The target is Sex-regulated protein janus-B from Drosophila pseudoobscura pseudoobscura.

Target sequence: MKILNCFSLIGQCAKPILRTYTSPAADLLKLPRVDIKEGKLRYLLLSVYIHGETKHARTVVRGWNTDSHDDIYYKNVRAMEKLGLCTKCLGGGKMDNDESARKIKIHGSCKTFGAANHHKTKEILLSSSKYKNFNITVKK

Starting nanobody, numbered sequentially rather than by an antibody scheme: EVQLVESGGGLVQPGRSLTLSCAASGFSIKYYNLGWYRQAPGKQRELVAAIGIFVPQYADSVKGRFTISRDNAKNSIYLQMNSLRPEDTALYYCAAKSAKTDKTYWGQGTQVTVSS

A model of the two together, with the target as the first chain:
């Protein structure tokens, strides 16, 4: 039996049997692309994938009213690991999410993980049903 | 300046226990996936136990006998090895893989020898 985890040094990966059960692949497809709060928040851009299979990675945006990007990281990694999924942090930043005005301003960086590609974050937000009609700006 | 330093290996009789420790320096382990590997003479290095940020996993050959843990405050990784068997004899390596870059750091290894 192969170990399913985020730690593979030689590309060994235990593939779930995808056709006959709820699997990491099914759980990966069910992940919300966007989960952010309203207001001034910190955010991370996360790549979530089945261990050893980065070709099918799903990039997600997670944002939260908190003093630390670490809070966002650990909460999301805990959730992903319970589903048997691996997580790589692509960087972070901040958002000013004014839902009543339908405006989001994306800016800043994360000390630990560096700046996310904020234009990728904007693209993901605009692909979502909730934020597709927002005026989303990126500040350098 | 990045180092992983294993300790706690030695010679023990079958059925006994050992605790391996791995001290990390030059980086914080709290953003790393961690693991223990072992390599017996003439064999390929194999993953023994891994721990993500929260969830451990084990090779079938050690499940129920070995426990991996991490202590982010002490910047240390542990492997508790119970009910040791002669086939557990190997050089044991600590490893840390970055959650951002996939870069992997390795320790020098600590020898565990199980014989009567």
């Amino acid at each position: 039996m192969k170990i399913l985890n985020c730690f593979s040094l030689i590309g060994q990966c235990a593939k779930p049997i995808l056709r006959t059960y709820t699997s990491p692949a099914a759980d990966l497809l069910k992940l919300p692309r966007v989960d952010i709060k309203e207001g001034k928040l910190r955010y991370l851009l996360l790549s979530v994938y089945i261990h050893g299979e980065t070709k099918h990675a799903r990039t997600v945006v997670r944002g939260w009213n908190t003093d630390s990007h670490d809070d966002i990281y650990y909460k999301n990694v805990r959730a992903m690991e319970k589903l048997g999924l691996c997580t790589k942090c692509l960087g972070g930043g901040k958002m000013d999410n004014d839902e009543s005005a339908r405006k989001i301003k994306i800016h800043g960086s994360c000390k630990t993980f560096g700046a996310a590609n904020h234009h990728k974050t904007k693209e993901i937000l605009l692909s979502s049903s909730k934020y597709k009609n927002f005026n989303i700006t990126v500040k350098k | 300046e990045v180092q992983l330093v294993e300790s706690g290996g030695g010679l023990v009789q079958p059925g006994r226990s050992l605790t391996l420790s791995c001290a990390a320096s030059g980086f914080s382990i709290k953003y790393y996936n961690l693991g223990w590997y072992r390599q017996a003479p003439g064999k390929q290095r194999e993953l023994v136990a891994a721990i993500g940020i929260f969830v451990p996993q084990y090779a079938d050959s050690v499940k129920g006998r070995f426990t991996i843990s991490r202590d982010n405050a002490k910047n240390s990784i542990y492997l508790q090895m119970n009910s040791l068997r002669p086939e557990d004899t190997a050089l044991y390596y600590c490893a840390a893989k970055s959650a951002k870059t996939d870069k992997t750091y390795w320790g020098q290894g600590t020898q565990v020898t199980v014989s009567s």

All structures and binding effects here are computed, not measured.

Problem: The starting binder has no reliably modelled position on the target, so its contacts are unknown. What does G35K, in CDR1, do?

Solution: Computed binding stays about the same, and the start remains the baseline. The mutant cannot be placed reliably either, so there are no contacts to interpret.

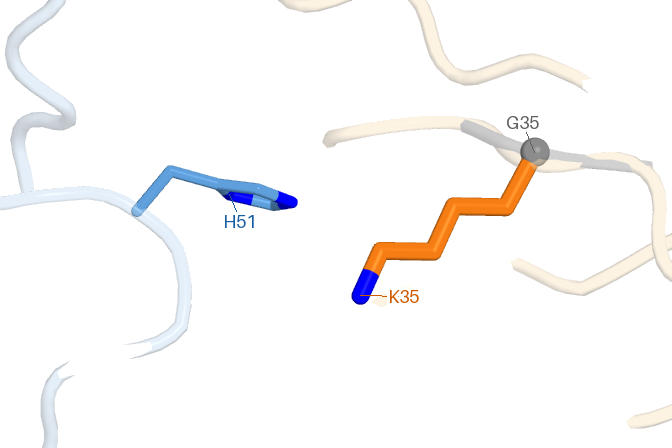
G35K is shown with target H51, with the old side chain gray, the new one orange and target residues blue. Throughout, dashed lines are the polar contacts of just the one model drawn; the description keeps to bonds found in a majority of the models.

Problem: The binder takes K30R in CDR1 and A99L in CDR3, both at sites with unknown contacts. How does the pair fare?

Solution: This mutant is predicted to bind more weakly and is dropped. Its placement is uncertain, and this comparison cannot separate the two changes.

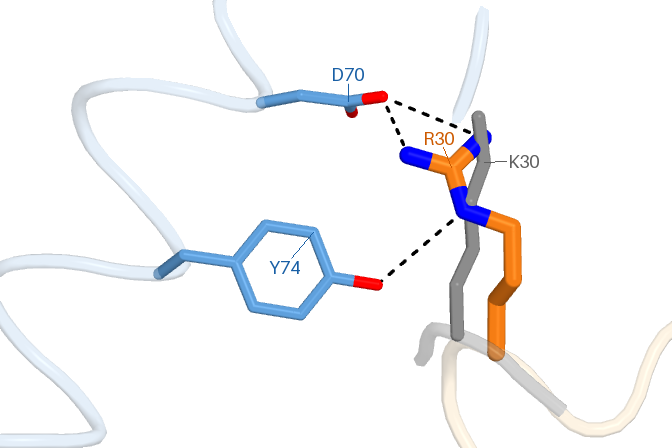
K30R is shown with target D70 and Y74.

Problem: K97L and D102L replace two charged CDR3 residues, neither with a known partner. What follows?

Solution: Computed binding goes down, so the baseline stands. Without a dependable pose, neither leucine can be singled out.

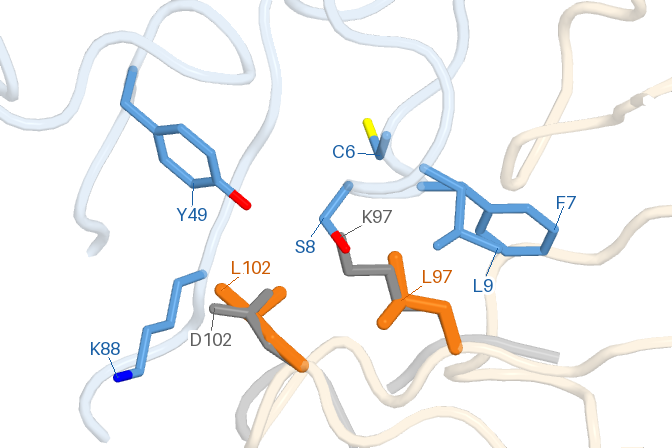
K97L and D102L are shown with target C6, F7, S8, L9, Y49 and K88.

Problem: Q57T shortens a polar CDR2 residue whose contacts are also unknown. Does it matter?

Solution: The prediction hardly moves, and the change is not kept. The binder's position remains unresolved.

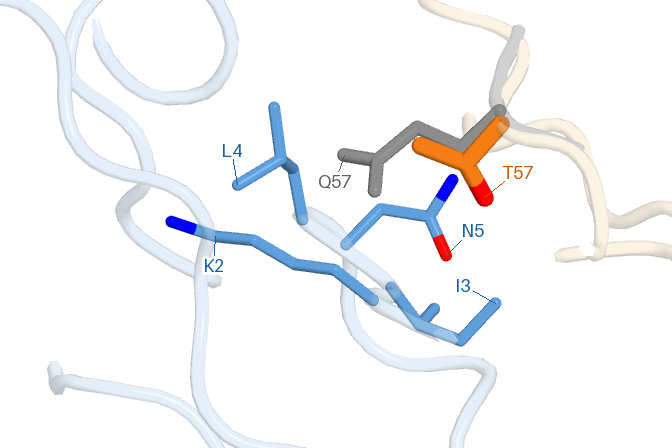
Q57T is shown with target K2, I3, L4 and N5.

Problem: Binder K30 has no established partner. What does K30R do alone?

Solution: The mutant is predicted to bind more tightly and becomes the baseline. A credible pose emerges, with R30 just grazing target Y74, too faint a contact to explain the gain. The result also points to A99L as the liability in the earlier pair.

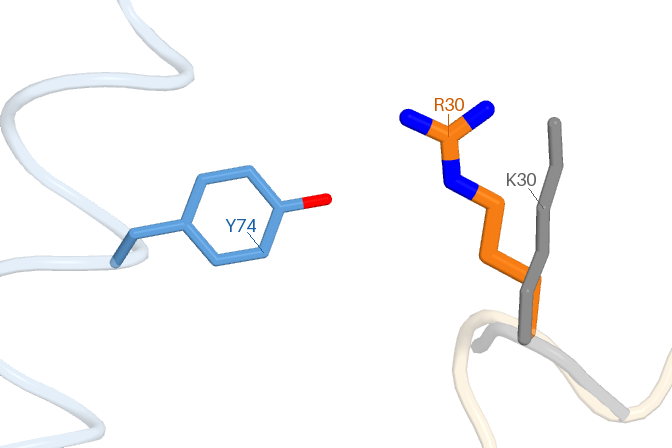
K30R is shown with target Y74.

Problem: In CDR3, A99 forms a backbone-to-backbone hydrogen bond with target C89. What happens with A99N?

Solution: Computed binding goes down, and the mutant is set aside. N99 keeps the backbone bond and adds a hydrogen bond to target Y73, but binder Y31 loses its packing against Y73 and its hydrogen bond to target Y74. The new bond may not repay the contacts it displaces.

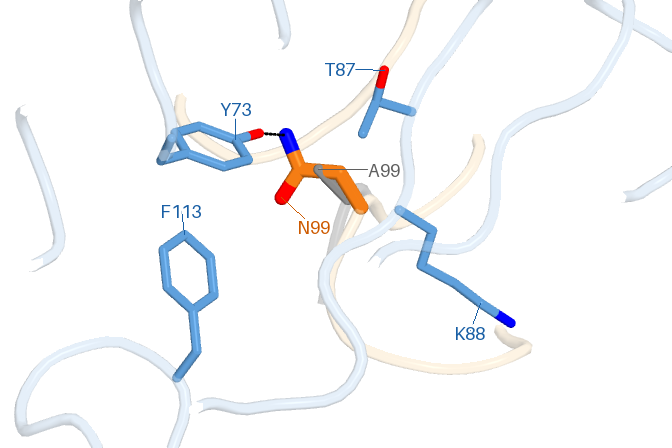
A99N is shown with target Y73, T87, K88 and F113.

Problem: Binder D102 makes a salt bridge with target K88. How does D102L fare by itself?

Solution: Predicted binding is about level, so the baseline holds. L102 rests against target Y49 and K88, and the pose shifts. Binder R30 and Y31 gain polar contacts with target D70, while binder N33 loses hydrogen bonds to target Y49 and T87. The gains and losses plausibly cancel.

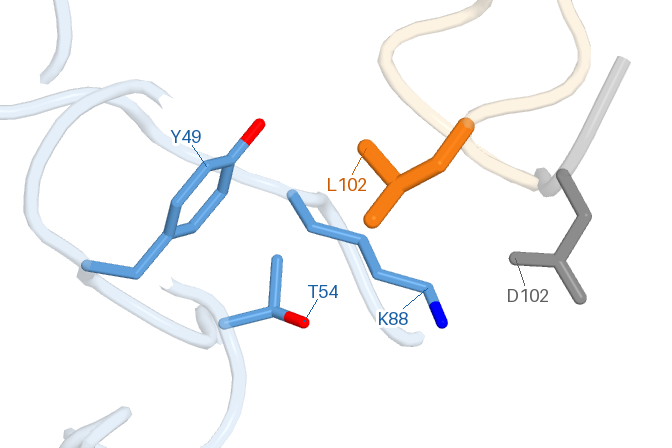
D102L is shown with target Y49, T54 and K88.

Problem: G52 in CDR2 only brushes target E81. What is the effect of G52K?

Solution: It is predicted to bind more weakly, and glycine stays. The lysine lies against E81 without forming a salt bridge. The binder shifts, and its Y31 and N33 lose hydrogen bonds. Similar losses were tolerated with D102L, so the cost may instead come from fitting a long side chain where there was none.

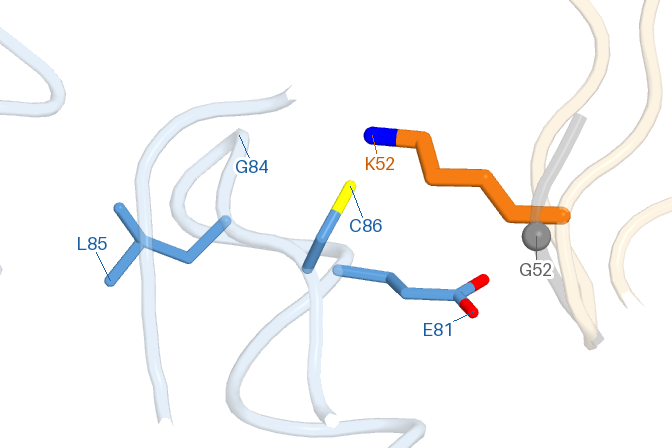
G52K is shown with target E81, G84, L85 and C86.

Problem: Binder R30 makes only glancing contact with target Y74. What if R30M removes its charge?

Solution: Computed binding is essentially unchanged, and arginine is retained. Methionine touches Y74 just as lightly. Binder Y31 gains packing on that tyrosine, while binder N33 and K97 lose contacts with target Y49. Since methionine matches arginine and lysine does not, positive charge is unlikely to explain the earlier gain.

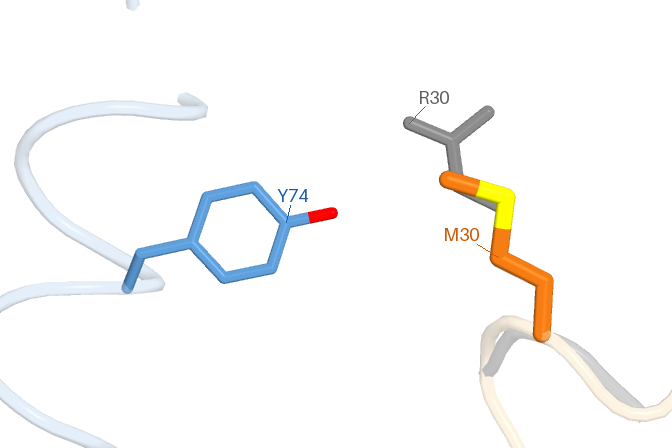
R30M is shown with target Y74.

Problem: T101 in CDR3 just reaches target K88. What does trimming a methyl group with T101S do?

Solution: It makes little difference to predicted binding and is not carried forward. Serine also skims K88, and although a few contacts change elsewhere, the methyl group seems to contribute little.

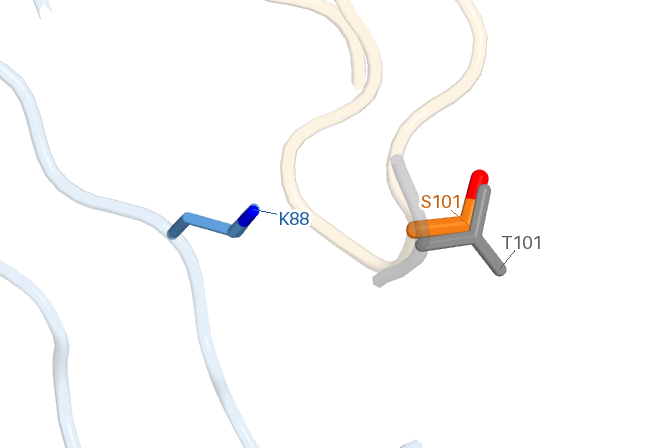
T101S is shown with target K88.

Problem: V55 in CDR2 lies against target E81 and hydrogen-bonds to it through the backbone, while binder A99 pairs with the backbone of target C89. How do V55I and A99N fare together?

Solution: Computed binding goes up slightly, and both changes enter the baseline. I55 keeps the E81 contacts and also reaches target K82. N99 again bonds to target Y73, with the same losses at binder Y31. Because A99N alone was unfavorable on the same baseline, V55I is the likely source of the gain, perhaps through packing along the hydrocarbon part of K82.

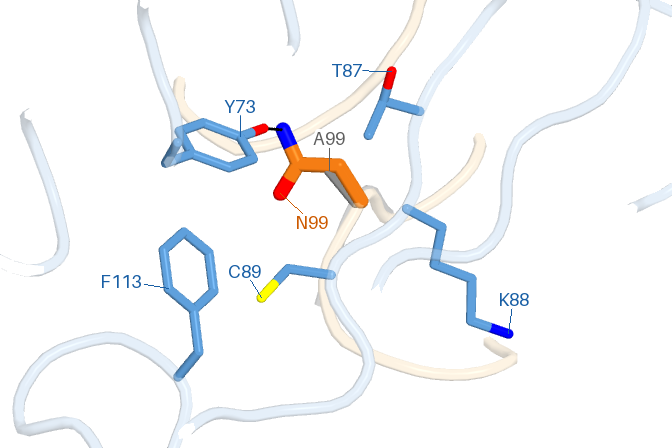
A99N is shown with target Y73, T87, K88, C89 and F113.

Problem: N33 in CDR1 hydrogen-bonds to target Y49 and the backbone of target T87, and sits against target H51. What does N33L do?

Solution: The mutant is predicted to bind more weakly and is discarded. The pose shifts, L33 meets target I10 instead, and binder L47 and A50 leave target H51. Leucine is close to asparagine in size, but its side chain cannot hydrogen-bond, which probably matters here.

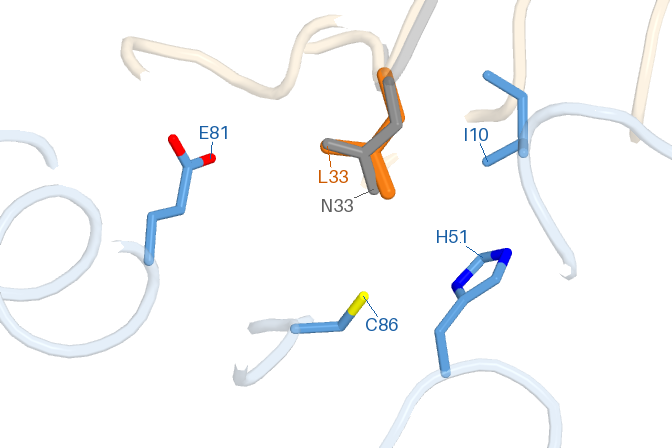
N33L is shown with target I10, H51, E81 and C86.

Problem: Binder I55 touches target E81 and K82 and has a backbone hydrogen bond to E81. What comes of I55H?

Solution: Computed binding holds steady, and isoleucine stays. Histidine preserves all these contacts, suggesting that reaching K82 matters more than being aliphatic.

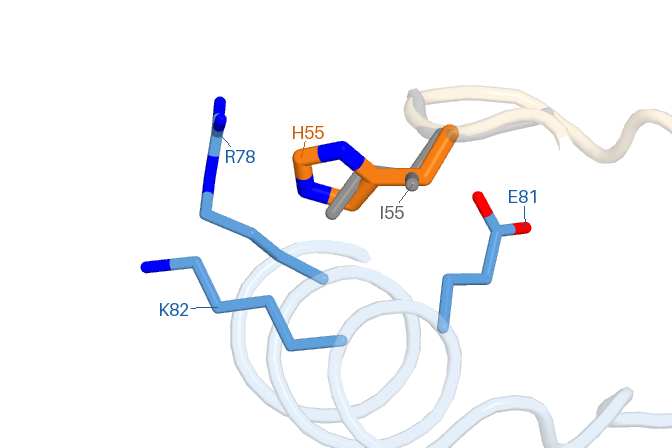
I55H is shown with target R78, E81 and K82.

Problem: With I55 and N99 in the baseline, binder D102 still forms its salt bridge to target K88. What does D102L do in this setting?

Solution: This time computed binding goes up, and the mutant becomes the baseline. L102 leans on K88 and the pose shifts. Binder Y31 gains packing and a hydrogen bond with target D70, and binder R30 gains a backbone hydrogen bond with target Y74, while binder N33 loses its bonds to target Y49 and T87. Much the same exchange was neutral before, so the benefit appears to depend on the changes at 55 and 99, though the contacts do not show why.

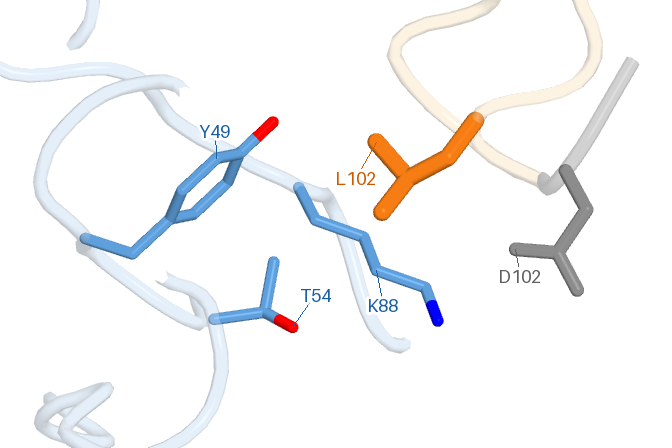
D102L is shown with target Y49, T54 and K88.

Problem: I53 in CDR2 nestles against target Y74 and V77, with a backbone hydrogen bond to target E81. How does I53V compare?

Solution: It is predicted to bind slightly more weakly, so isoleucine remains. Valine keeps the same partners, but the pose shifts and binder F54 loses contact with V77. The smaller side chain may fill this nonpolar patch of helix less well.

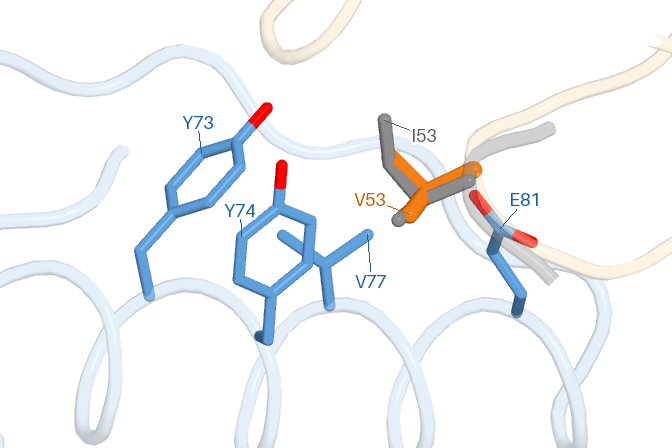
I53V is shown with target Y73, Y74, V77 and E81.

Problem: Y32 in CDR1 has no lasting contact with the target. What happens when Y32F removes its hydroxyl?

Solution: The mutant is predicted to bind more tightly, and F32 joins the baseline. Phenylalanine has no consistent target partner either, so contacts do not explain the result. An effect on the shape of the loop is one possibility.

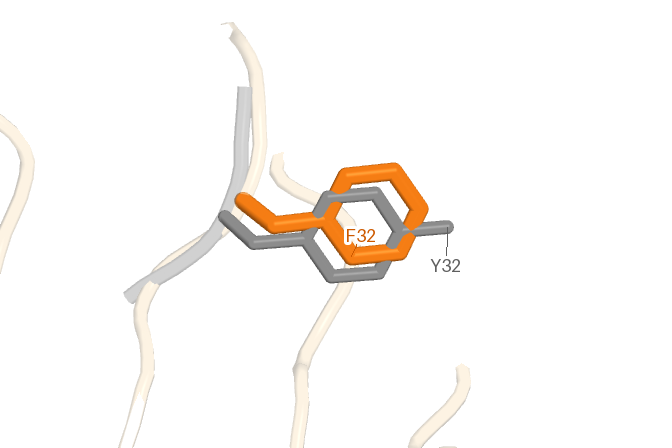
Y32F is shown, with no target residue near enough to be drawn.

Problem: Binder T101 still only grazes target K88. What does a negative charge, T101D, do there?

Solution: Predicted binding is about the same, and threonine is kept. The pose shifts, but aspartate makes only the same faint contact, with no salt bridge. An opposite charge nearby may offer little unless the two groups actually pair.

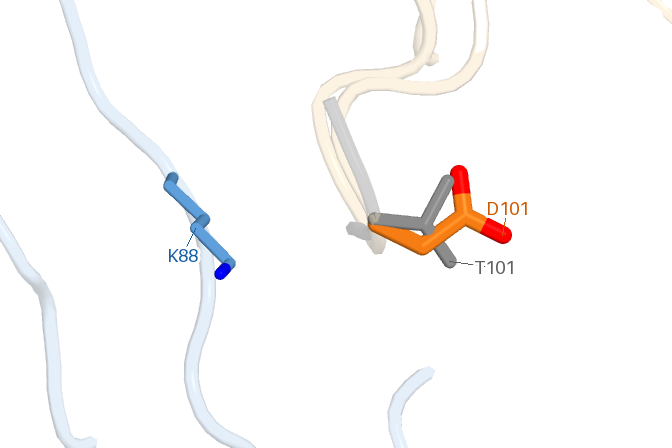
T101D is shown with target K88.

Problem: Binder Q57 now rests on target L4 and F7. What is the effect of Q57S?

Solution: Computed binding shows no clear change, and the baseline stands. In a shifted pose, serine touches target A14 and hydrogen-bonds to its backbone. The target's N-terminal region seems to offer alternative contacts of similar worth.

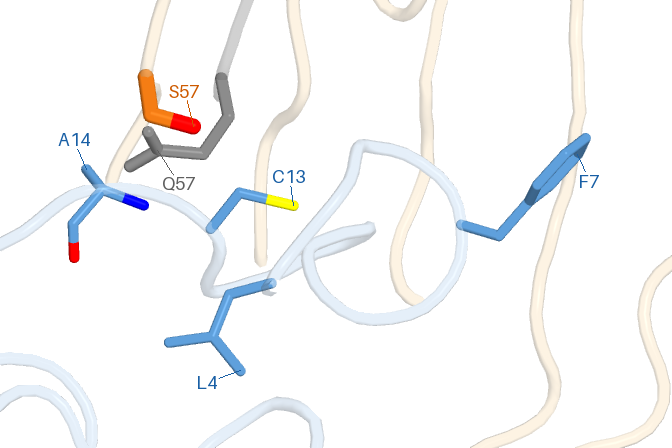
Q57S is shown with target L4, F7, C13 and A14.

Problem: Binder N33 now has just a light contact with target E81. How does N33W fare?

Solution: Computed binding goes down sharply, and the change is rejected. Tryptophan lies against target C6, F7 and T87 in a shifted pose. Binder R30 loses its backbone hydrogen bond with target Y74, and binder F54 leaves target V77. The bulky ring probably draws the binder away from that helix.

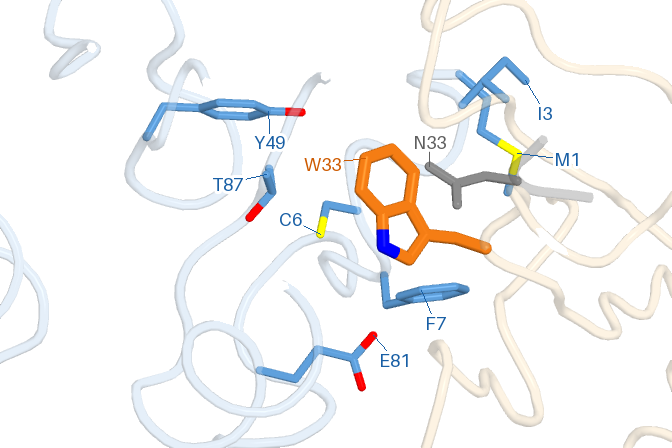
N33W is shown with target C6, F7, Y49, E81 and T87 among its neighbors.

The best design carries K30R, Y32F, V55I, A99N and D102L. It is predicted to bind far more tightly than the start, and its interface is modelled with moderate confidence.

Final sequence: EVQLVESGGGLVQPGRSLTLSCAASGFSIRYFNLGWYRQAPGKQRELVAAIGIFIPQYADSVKGRFTISRDNAKNSIYLQMNSLRPEDTALYYCAAKSNKTLKTYWGQGTQVTVSS

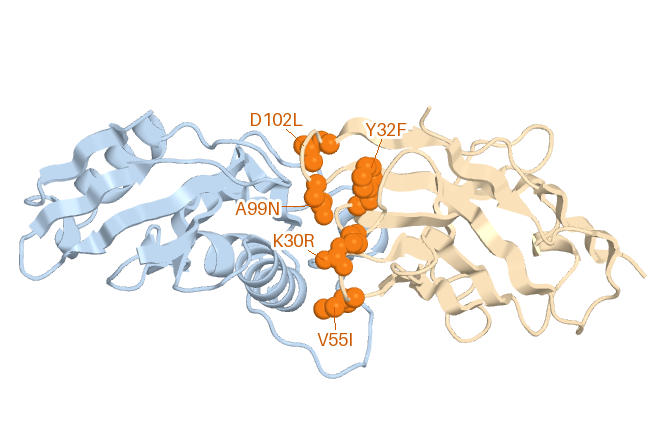
The final complex is shown with the target pale blue, the binder pale orange and side chains that differ from the start as orange spheres.

The predictions favor a binder that covers the target's helical face from D70 to K82. In CDR1, R30 forms a salt bridge with target D70 and hydrogen bonds with target Y74, although methionine serves equally on an earlier baseline. Binder Y31 fits among target D70, Y73, T112 and F113, and phenylalanine is preferred to tyrosine at binder position 32. In CDR2, nonpolar I53 and F54 cover target Y74 and V77, while binder residues 53 to 55 make backbone hydrogen bonds to target E81. Position 55 suits a side chain that reaches target K82, such as isoleucine or histidine.

In CDR3, residue 99 pairs with the backbone of target C89, though asparagine there shows no benefit alone. Binder K100 rests on target F113. Leucine at binder position 102 lies on target Y49 and K88, and is favored once I55 and N99 are present. Binder positions 57 and 101 tolerate the small polar replacements tried.

The predictions disfavor leucine and especially tryptophan at binder position 33, lysine at 30 or 52, probably leucine at 99 and, mildly, valine at 53. They also favor judging each change in the context of the whole interface, since a new contact can come at the expense of others.